The target is a plant-type leucine-rich repeat N-terminal domain-containing protein from the nightshade family, Solanaceae, possibly just one domain of it. Its site spans R77, a helical stretch from L81 to I86, and a strand with flanking loops from L124 to L134, near L146.

Target sequence: MFFGILRLWVLLHLANGSLGCWEGERIALLKLKDSFNYPNGTALSSWGDKEEKDCCKWEKVSCSESTKRVTKLFLNRTRPLELRRIVDFSLETSLFLPFEELQELRLDSNGITGFNGVQKLNKLKMLDLSFNQLTEILSLSGLESLKI

Starting binder, an 81-residue minibinder: SEDFEGEVRRLLRELRKQELPEAYREDIAEIAAAYRRLFAERAAAGGGGSPALLARIRRVIQMLKNIPEEAARAPRIRIVL

A model of the two together, with the target as the first chain:
């Protein structure tokens, strides 16, 4: 009984420690990379590199030192140039909800044409959507602690 | 035939006269660099270029033409607590 509990404890800690960052957030970052590159972009090529599995060390990603959770994403000017003005780019809030400690989200200059449900990101301290192609005023009711 | 290089130079000259946000000036620089690479590729092909190459060059020109309207309708949306 005691050794079984210790083995579970060790396995749980090894899973977190071996990656440095949280596995669920690493997967969420890879989904962001796919979205930013749809349909044929090559941005964020270092994300998912087998030589660096710790997503807290990836370019444009910043994590809390204590929790190793993603706290900042510097995704300004990240979507490839050739896609930013040709292909509609509407973001879904579901792409960002896995980042439960996210505080700063830079999305300026990406050719974003919509952001559905952005008001649900209510833990943010900073959101930059400047210099995109938003054609309608976003609903910010869930972000009432933030000002435009 | 078509003078793509002359048109790009004219568009860049007109854009430099405008007071655009820095983000658009950075976009213009990136577009201009892409154009120079495409122009060099076309010159290496004897000045003709494939239909795909010509389409990419025309796309660069269209991006430059669209920037003034994009800048005029793209509000600044920065939310800080």
């Amino acid at each position: 009984m005691f050794f079984g509990i210790l083995r579970l404890w060790v396995l749980l800690h090894l899973a977190n420690g071996s990656l440095g960052c949280w596995e669920g957030e690493r997967i969420a970052l890879l989904k962001l990379k796919d979205s930013f590159n749809y349909p044929n972009g090559t941005a964020l090529s270092s994300w998912g590199d087998k030589e660096e599995k710790d997503c807290c060390k990836w370019e444009k990603v910043s994590c809390s030192e204590s929790t190793k959770r993603v706290t900042k994403l510097f995704l300004n000017r990240t979507r490839p140039l050739e896609l930013r003005r040709i292909v509609d780019f509407s973001l879904e809030t579901s792409l960002f909800l896995p980042f439960e400690e996210l505080q700063e989200l830079r999305l300026d200059s990406n050719g974003i044409t919509g952001f559905n449900g952005v008001q649900k990101l209510n833990k943010l301290k900073m959101l930059d959507l400047s210099f995109n192609q938003l054609t309608e005023i976003l609903s910010l009711s869930g972000l009432e602690s933030l000002k435009i | 035939s078509e003078d793509f290089e002359g048109e790009v130079r004219r568009l860049l000259r007109e854009l430099r006269k405008q007071e655009l946000p820095e983000a658009y000036r950075e976009d213009i620089a990136e577009i201009a660099a892409a154009y120079r690479r495409l122009f060099a590729e076309r010159a290496a092909a004897g000045g003709g270029g494939s239909p795909a190459l010509l389409a990419r060059i025309r796309r660069v020109i269209q991006m430059l033409k669209n920037i003034p309207e994009e800048a005029a309708r793209a509000p600044r949306i920065r939310i800080v607590l």

All structures and binding changes here are computed from predicted interfaces, not measured. Each mutant changes the binder and is compared with the incumbent, the best design so far.

## Position 31

Does I31F make this a weaker binder? No, predicted binding is about the same, and the incumbent stays.

Isoleucine and phenylalanine both rest against target L81 from the binder's second helix. The larger ring finds no new partner, suggesting that either hydrophobic side chain serves.

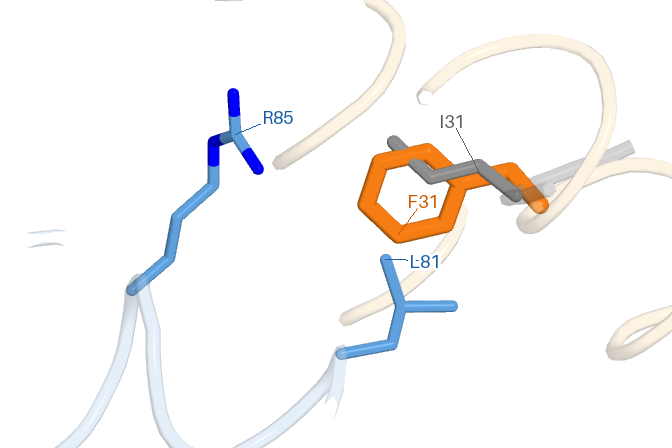
I31F near target L81 and R85, with the old side chain gray, the new one orange and target residues blue. These views use one predicted model apiece and draw its polar contacts as dashes; the text goes by what most predictions agree on, which may be fewer bonds.

## Positions 74 and 75

Would the A74S, P75R mutant outcompete the incumbent? Plausibly yes, by prediction, and both changes carry forward.

In this binder loop, S74 contacts target F131 as alanine did. P75 only grazed target S130 and F131, whereas R75 forms a backbone hydrogen bond with F131. Binder R73 also gains a hydrogen bond to target Q133. Removing proline may let the loop settle, though neither change is tested alone.

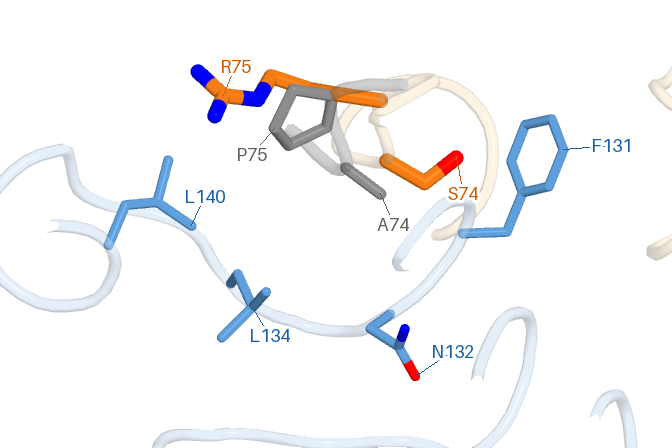
P75R and A74S near target F131, N132 and L134.

## Position 23

Is A23P favourable or unfavourable for binding? Favourable, in the model, and it joins the incumbent.

Proline keeps alanine's packing on target F131 and regains a backbone hydrogen bond to target R77 that the starting design had. Proline often suits the beginning of a helix, so it may steady the binder's second helix.

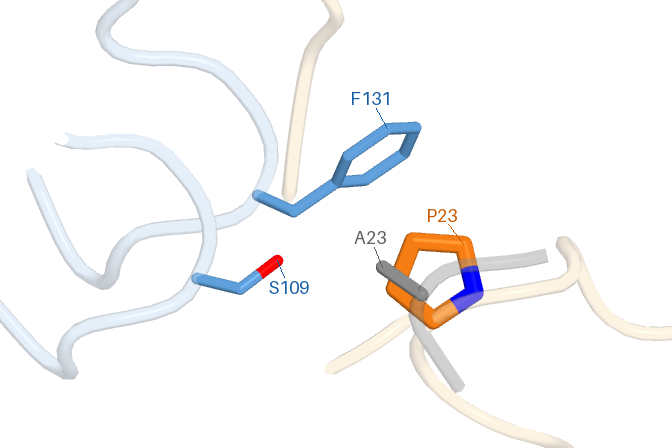
A23P near target S109 and F131.

## Positions 42 and 72

What is the verdict on R42L with A72K: tighter, looser or the same? About the same, by prediction, so neither is kept.

Neither helical position holds a lasting contact with the target, before or after, which probably explains the indifference.

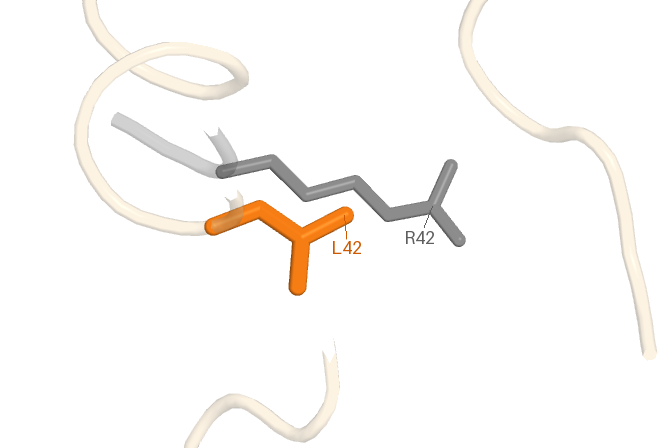
R42L, with no target residue close enough to draw.

## Positions 63 and 73

Does M63Y with R73T leave affinity intact? No, predicted affinity drops, and the incumbent stands.

In the binder's third helix, tyrosine trades methionine's contact with target E82 for target L81, while threonine gives up arginine's hydrogen bond to target Q133. Binder D27 and E30 lose salt bridges to target R85 and R84, respectively. The bulky ring may disturb these charged pairs, but either change could be responsible.

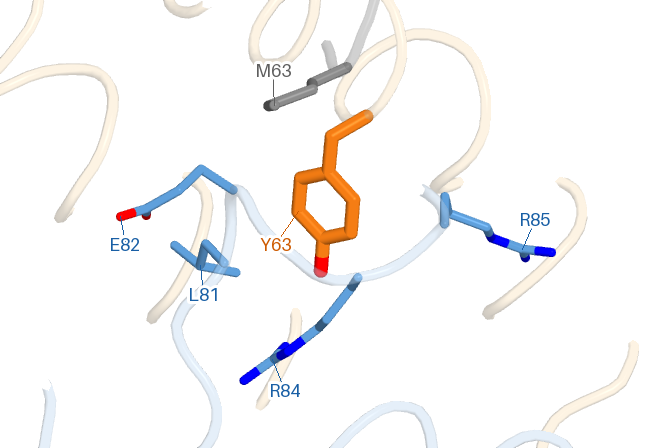
M63Y near target L81, E82, R84 and R85.

## Position 75

Does R75Y do anything to binding at all? Not really; it is predicted to be neutral and is set aside.

Tyrosine keeps the loop's hydrogen bond with target F131. That bond runs between backbones, so arginine's charge appears dispensable.

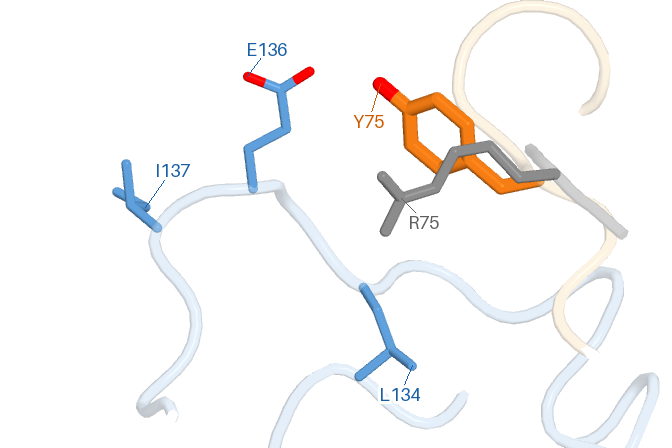
R75Y near target L134, E136 and I137.

## Positions 23 and 75

Does P23A with R75L make this a weaker binder? Yes, it is predicted to be far weaker, and both are discarded.

The model cannot place this mutant reliably, so its contacts are unknown. P23A undoes an earlier gain, yet previous designs docked with alanine, and position 75 has tolerated tyrosine. Leucine or the combination may be at fault; the size of the drop is unexplained.

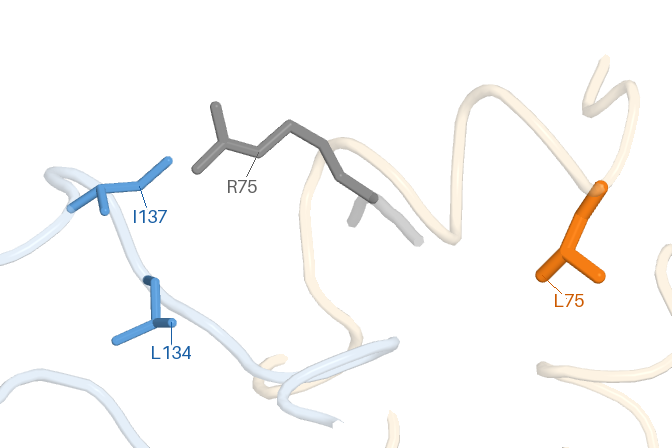
R75L near target L134 and I137, with the mutant laid onto the earlier design's pose.

## Positions 63 and 74

Would the M63D, S74V mutant outcompete the incumbent? No, it is predicted to lose, and is dropped.

V74 still touches target F131. D63 leaves target E82 for a salt bridge with target R85, but binder D27 loses its own bridge to R85, and binder I31 loses contact with target L81. The new acid may simply compete with an existing partner.

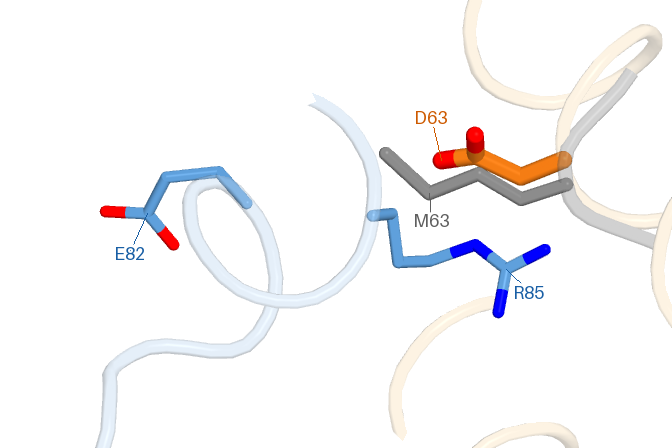
M63D near target E82 and R85.

## Positions 74 and 79

Is S74F with I79G favourable or unfavourable? Unfavourable, by prediction, so the incumbent remains.

F74 lacks serine's contact with target F131. In the binder's strand, G79 keeps the backbone hydrogen bond with target L127 but loses isoleucine's packing on target L146 and I148. Either loss could matter, and glycine may also loosen the strand.

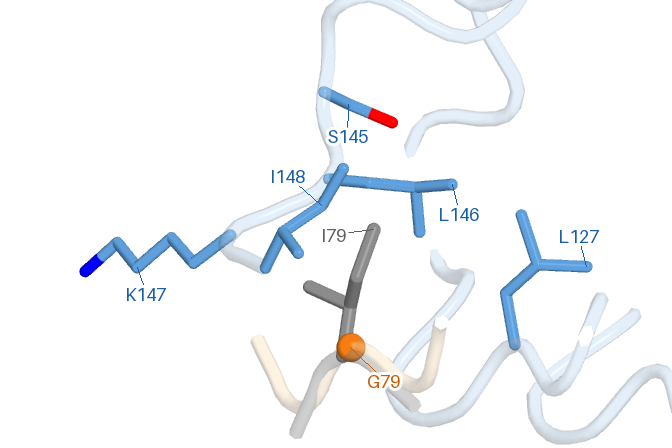
I79G near target L127, L146 and I148.

## Positions 27, 70 and 77

What is the verdict on D27Q, E70R and I77E together: tighter, looser or the same? Far looser, in the model, and none is kept.

No trustworthy docking emerges. In the incumbent, binder D27 forms salt bridges with target R77, R84 and R85, binder E70 pairs with R85, and binder I77 lies against target L129. The changes neutralize one acid, make another positive and put charge at a hydrophobic contact. Each is a plausible cause.

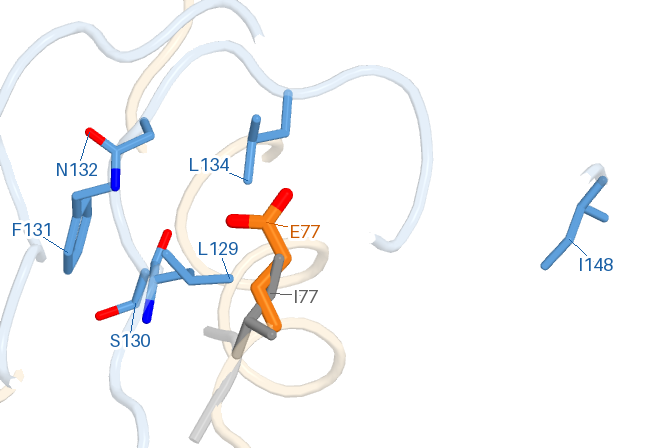
I77E near target L129, S130 and F131.

## Positions 26, 33 and 70

Do E26Q, A33E and E70W together leave affinity intact? Yes, predicted affinity is about level, and the incumbent stays.

Q26 replaces a salt bridge to target R77 with a hydrogen bond and packing. Position 33 has no stable target contact either way. W70 loses the salt bridge to target R85 but still lies against R85 and Q133, adding a backbone hydrogen bond to the latter. Gains and losses may cancel.

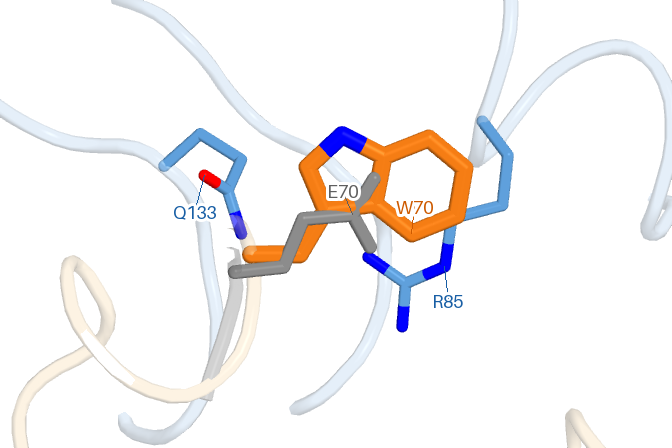
E70W near target R85 and Q133.

## Positions 59, 70 and 75

Do R59D, E70Q and R75K together do anything to binding? Yes, they are predicted to strengthen it greatly, and all carry forward.

D59 exchanges a salt bridge with target E82 for contact with target I86, and K75 preserves the backbone bond with target F131. Q70 replaces glutamate's salt bridge with hydrogen bonds to target R85's side chain and backbone, plus a backbone bond to target Q133. Binder Y24 also engages R85 and Q133.

Glutamine's amide both donates and accepts hydrogen bonds, which could explain this richer network, but its contribution is not isolated.

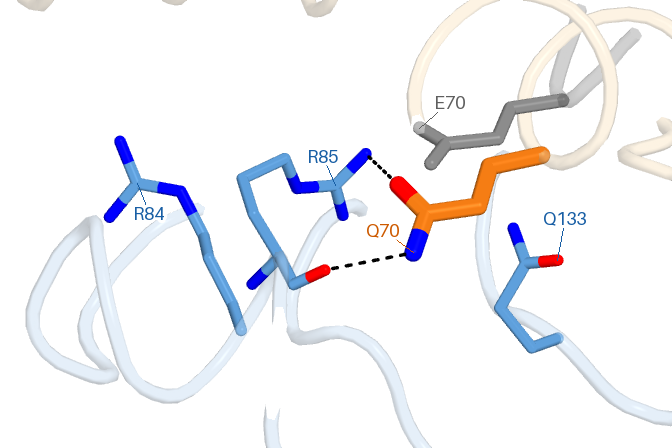
E70Q near target R84, R85 and Q133.

## Positions 66 and 70

Does N66E with Q70H make this a weaker binder? Yes, it is predicted to be weaker, so both amides stay.

E66 swaps asparagine's hydrogen bond to target R85's backbone for a salt bridge with R85. H70 retains only the bond to target Q133. Binder Y24 loses both those partners, and D27 loses its bridge to R85, although binder D59 gains one. New charge pairs apparently cannot replace the amide network.

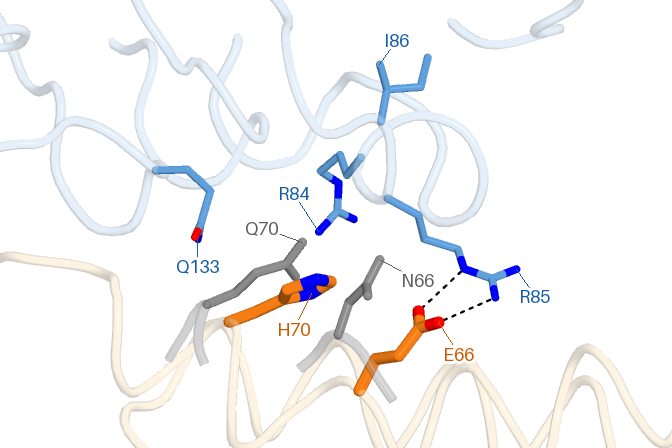
Q70H and N66E near target R84, R85, I86 and Q133.

## Positions 26 and 59

Would the E26Q, D59R mutant outcompete the incumbent? Plausibly yes, according to the model, and it becomes the incumbent.

Q26 again trades a salt bridge for hydrogen bonding and packing with target R77. R59 restores the salt bridge to target E82 while keeping contact with I86. The credit cannot be divided, but aspartate at 59 seems unnecessary for the earlier gain.

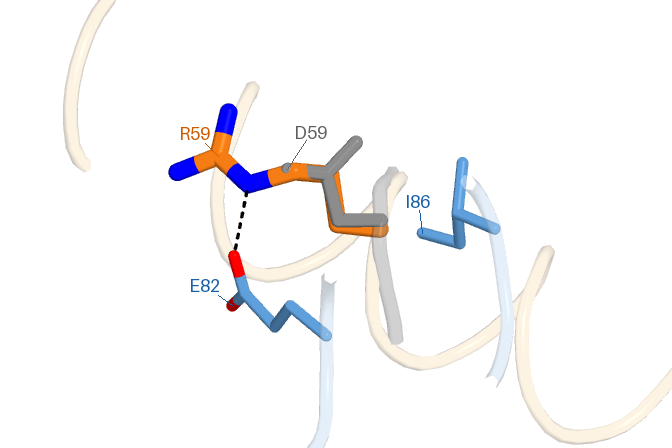
D59R near target E82 and I86.

## Positions 9 and 70

Is R9E with Q70W favourable or unfavourable? Strongly unfavourable, by prediction, and neither is kept.

Position 9, in the first helix, has no regular target contact before or after. W70 merely rests on target R85, without glutamine's hydrogen bonds, and binder Y24 loses target R85, F131 and Q133. Tryptophan earlier replaced glutamate in a neutral mutant, but here it displaces a richer network. That likely matters, though R9E could contribute.

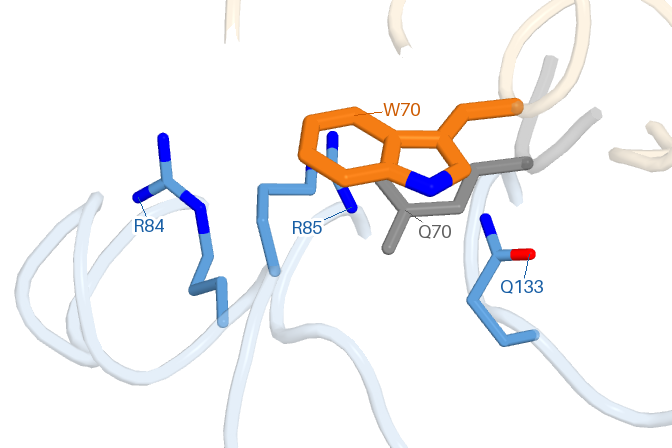
Q70W near target R84, R85 and Q133.

## Positions 63, 77 and 78

What is the verdict on M63V, I77W and R78M together: tighter, looser or the same? Looser, by prediction, and the incumbent holds.

V63 keeps methionine's partners. W77 retains its backbone bonds and additionally reaches target I137 and L140. M78 still lies against target M126 and D128 but loses arginine's salt bridge to D128, while binder Q70 loses a hydrogen bond to target R85. The lost polar contacts may outweigh the extra packing.

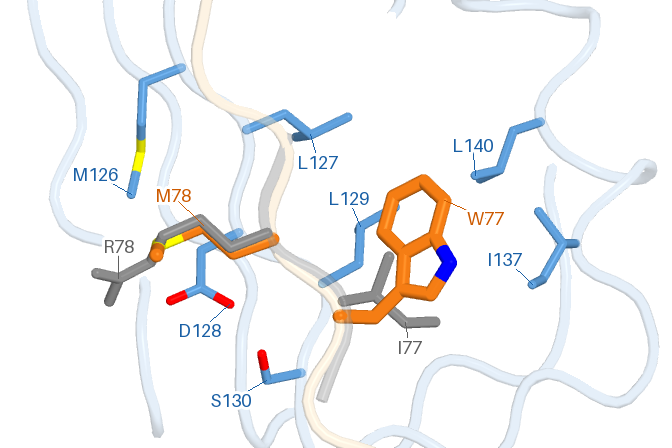
I77W and R78M near target M126, D128, L129, I137 and L140.

## What the target wants

The overall best design carries A23P, E26Q, E70Q, A74S and P75K. It has a confidently modelled interface and is predicted to bind far better than the start.

Final sequence: SEDFEGEVRRLLRELRKQELPEPYRQDIAEIAAAYRRLFAERAAAGGGGSPALLARIRRVIQMLKNIPEQAARSKRIRIVL

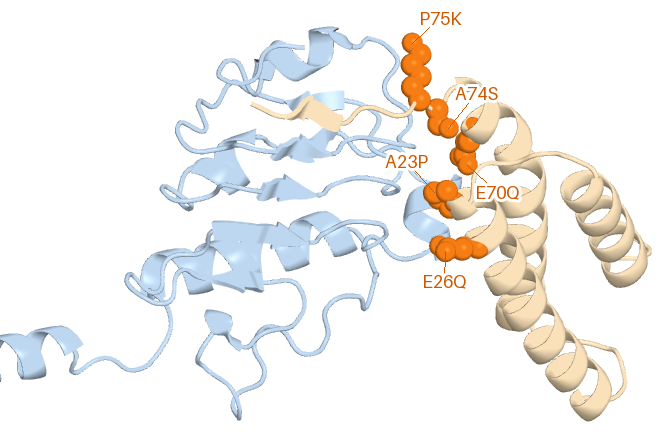
The final complex, with the target pale blue, the binder pale orange and side chains that differ from the start as orange spheres.

The predictions favor meeting target R77, R84 and R85 with acids at binder 27 and 30, supported by amides at 26, 66 and 70. Arginines at binder 59 and 78 complement target E82 and D128. Binder P23, Y24 and a small residue at 74 surround target F131, while a hydrophobic residue at 31 and methionine at 63 cover target L81. Binder 75, 77, 79 and 81 pair with the target's backbone, with hydrophobic side chains at the last three and some latitude at 75.

Most changes were tested in groups, so the warnings are inferences. The predictions disfavor extra acids at 63 or 66 competing for target R85, rings replacing Q70, charge at 77, glycine at 79 and loss of the salt bridge at 78.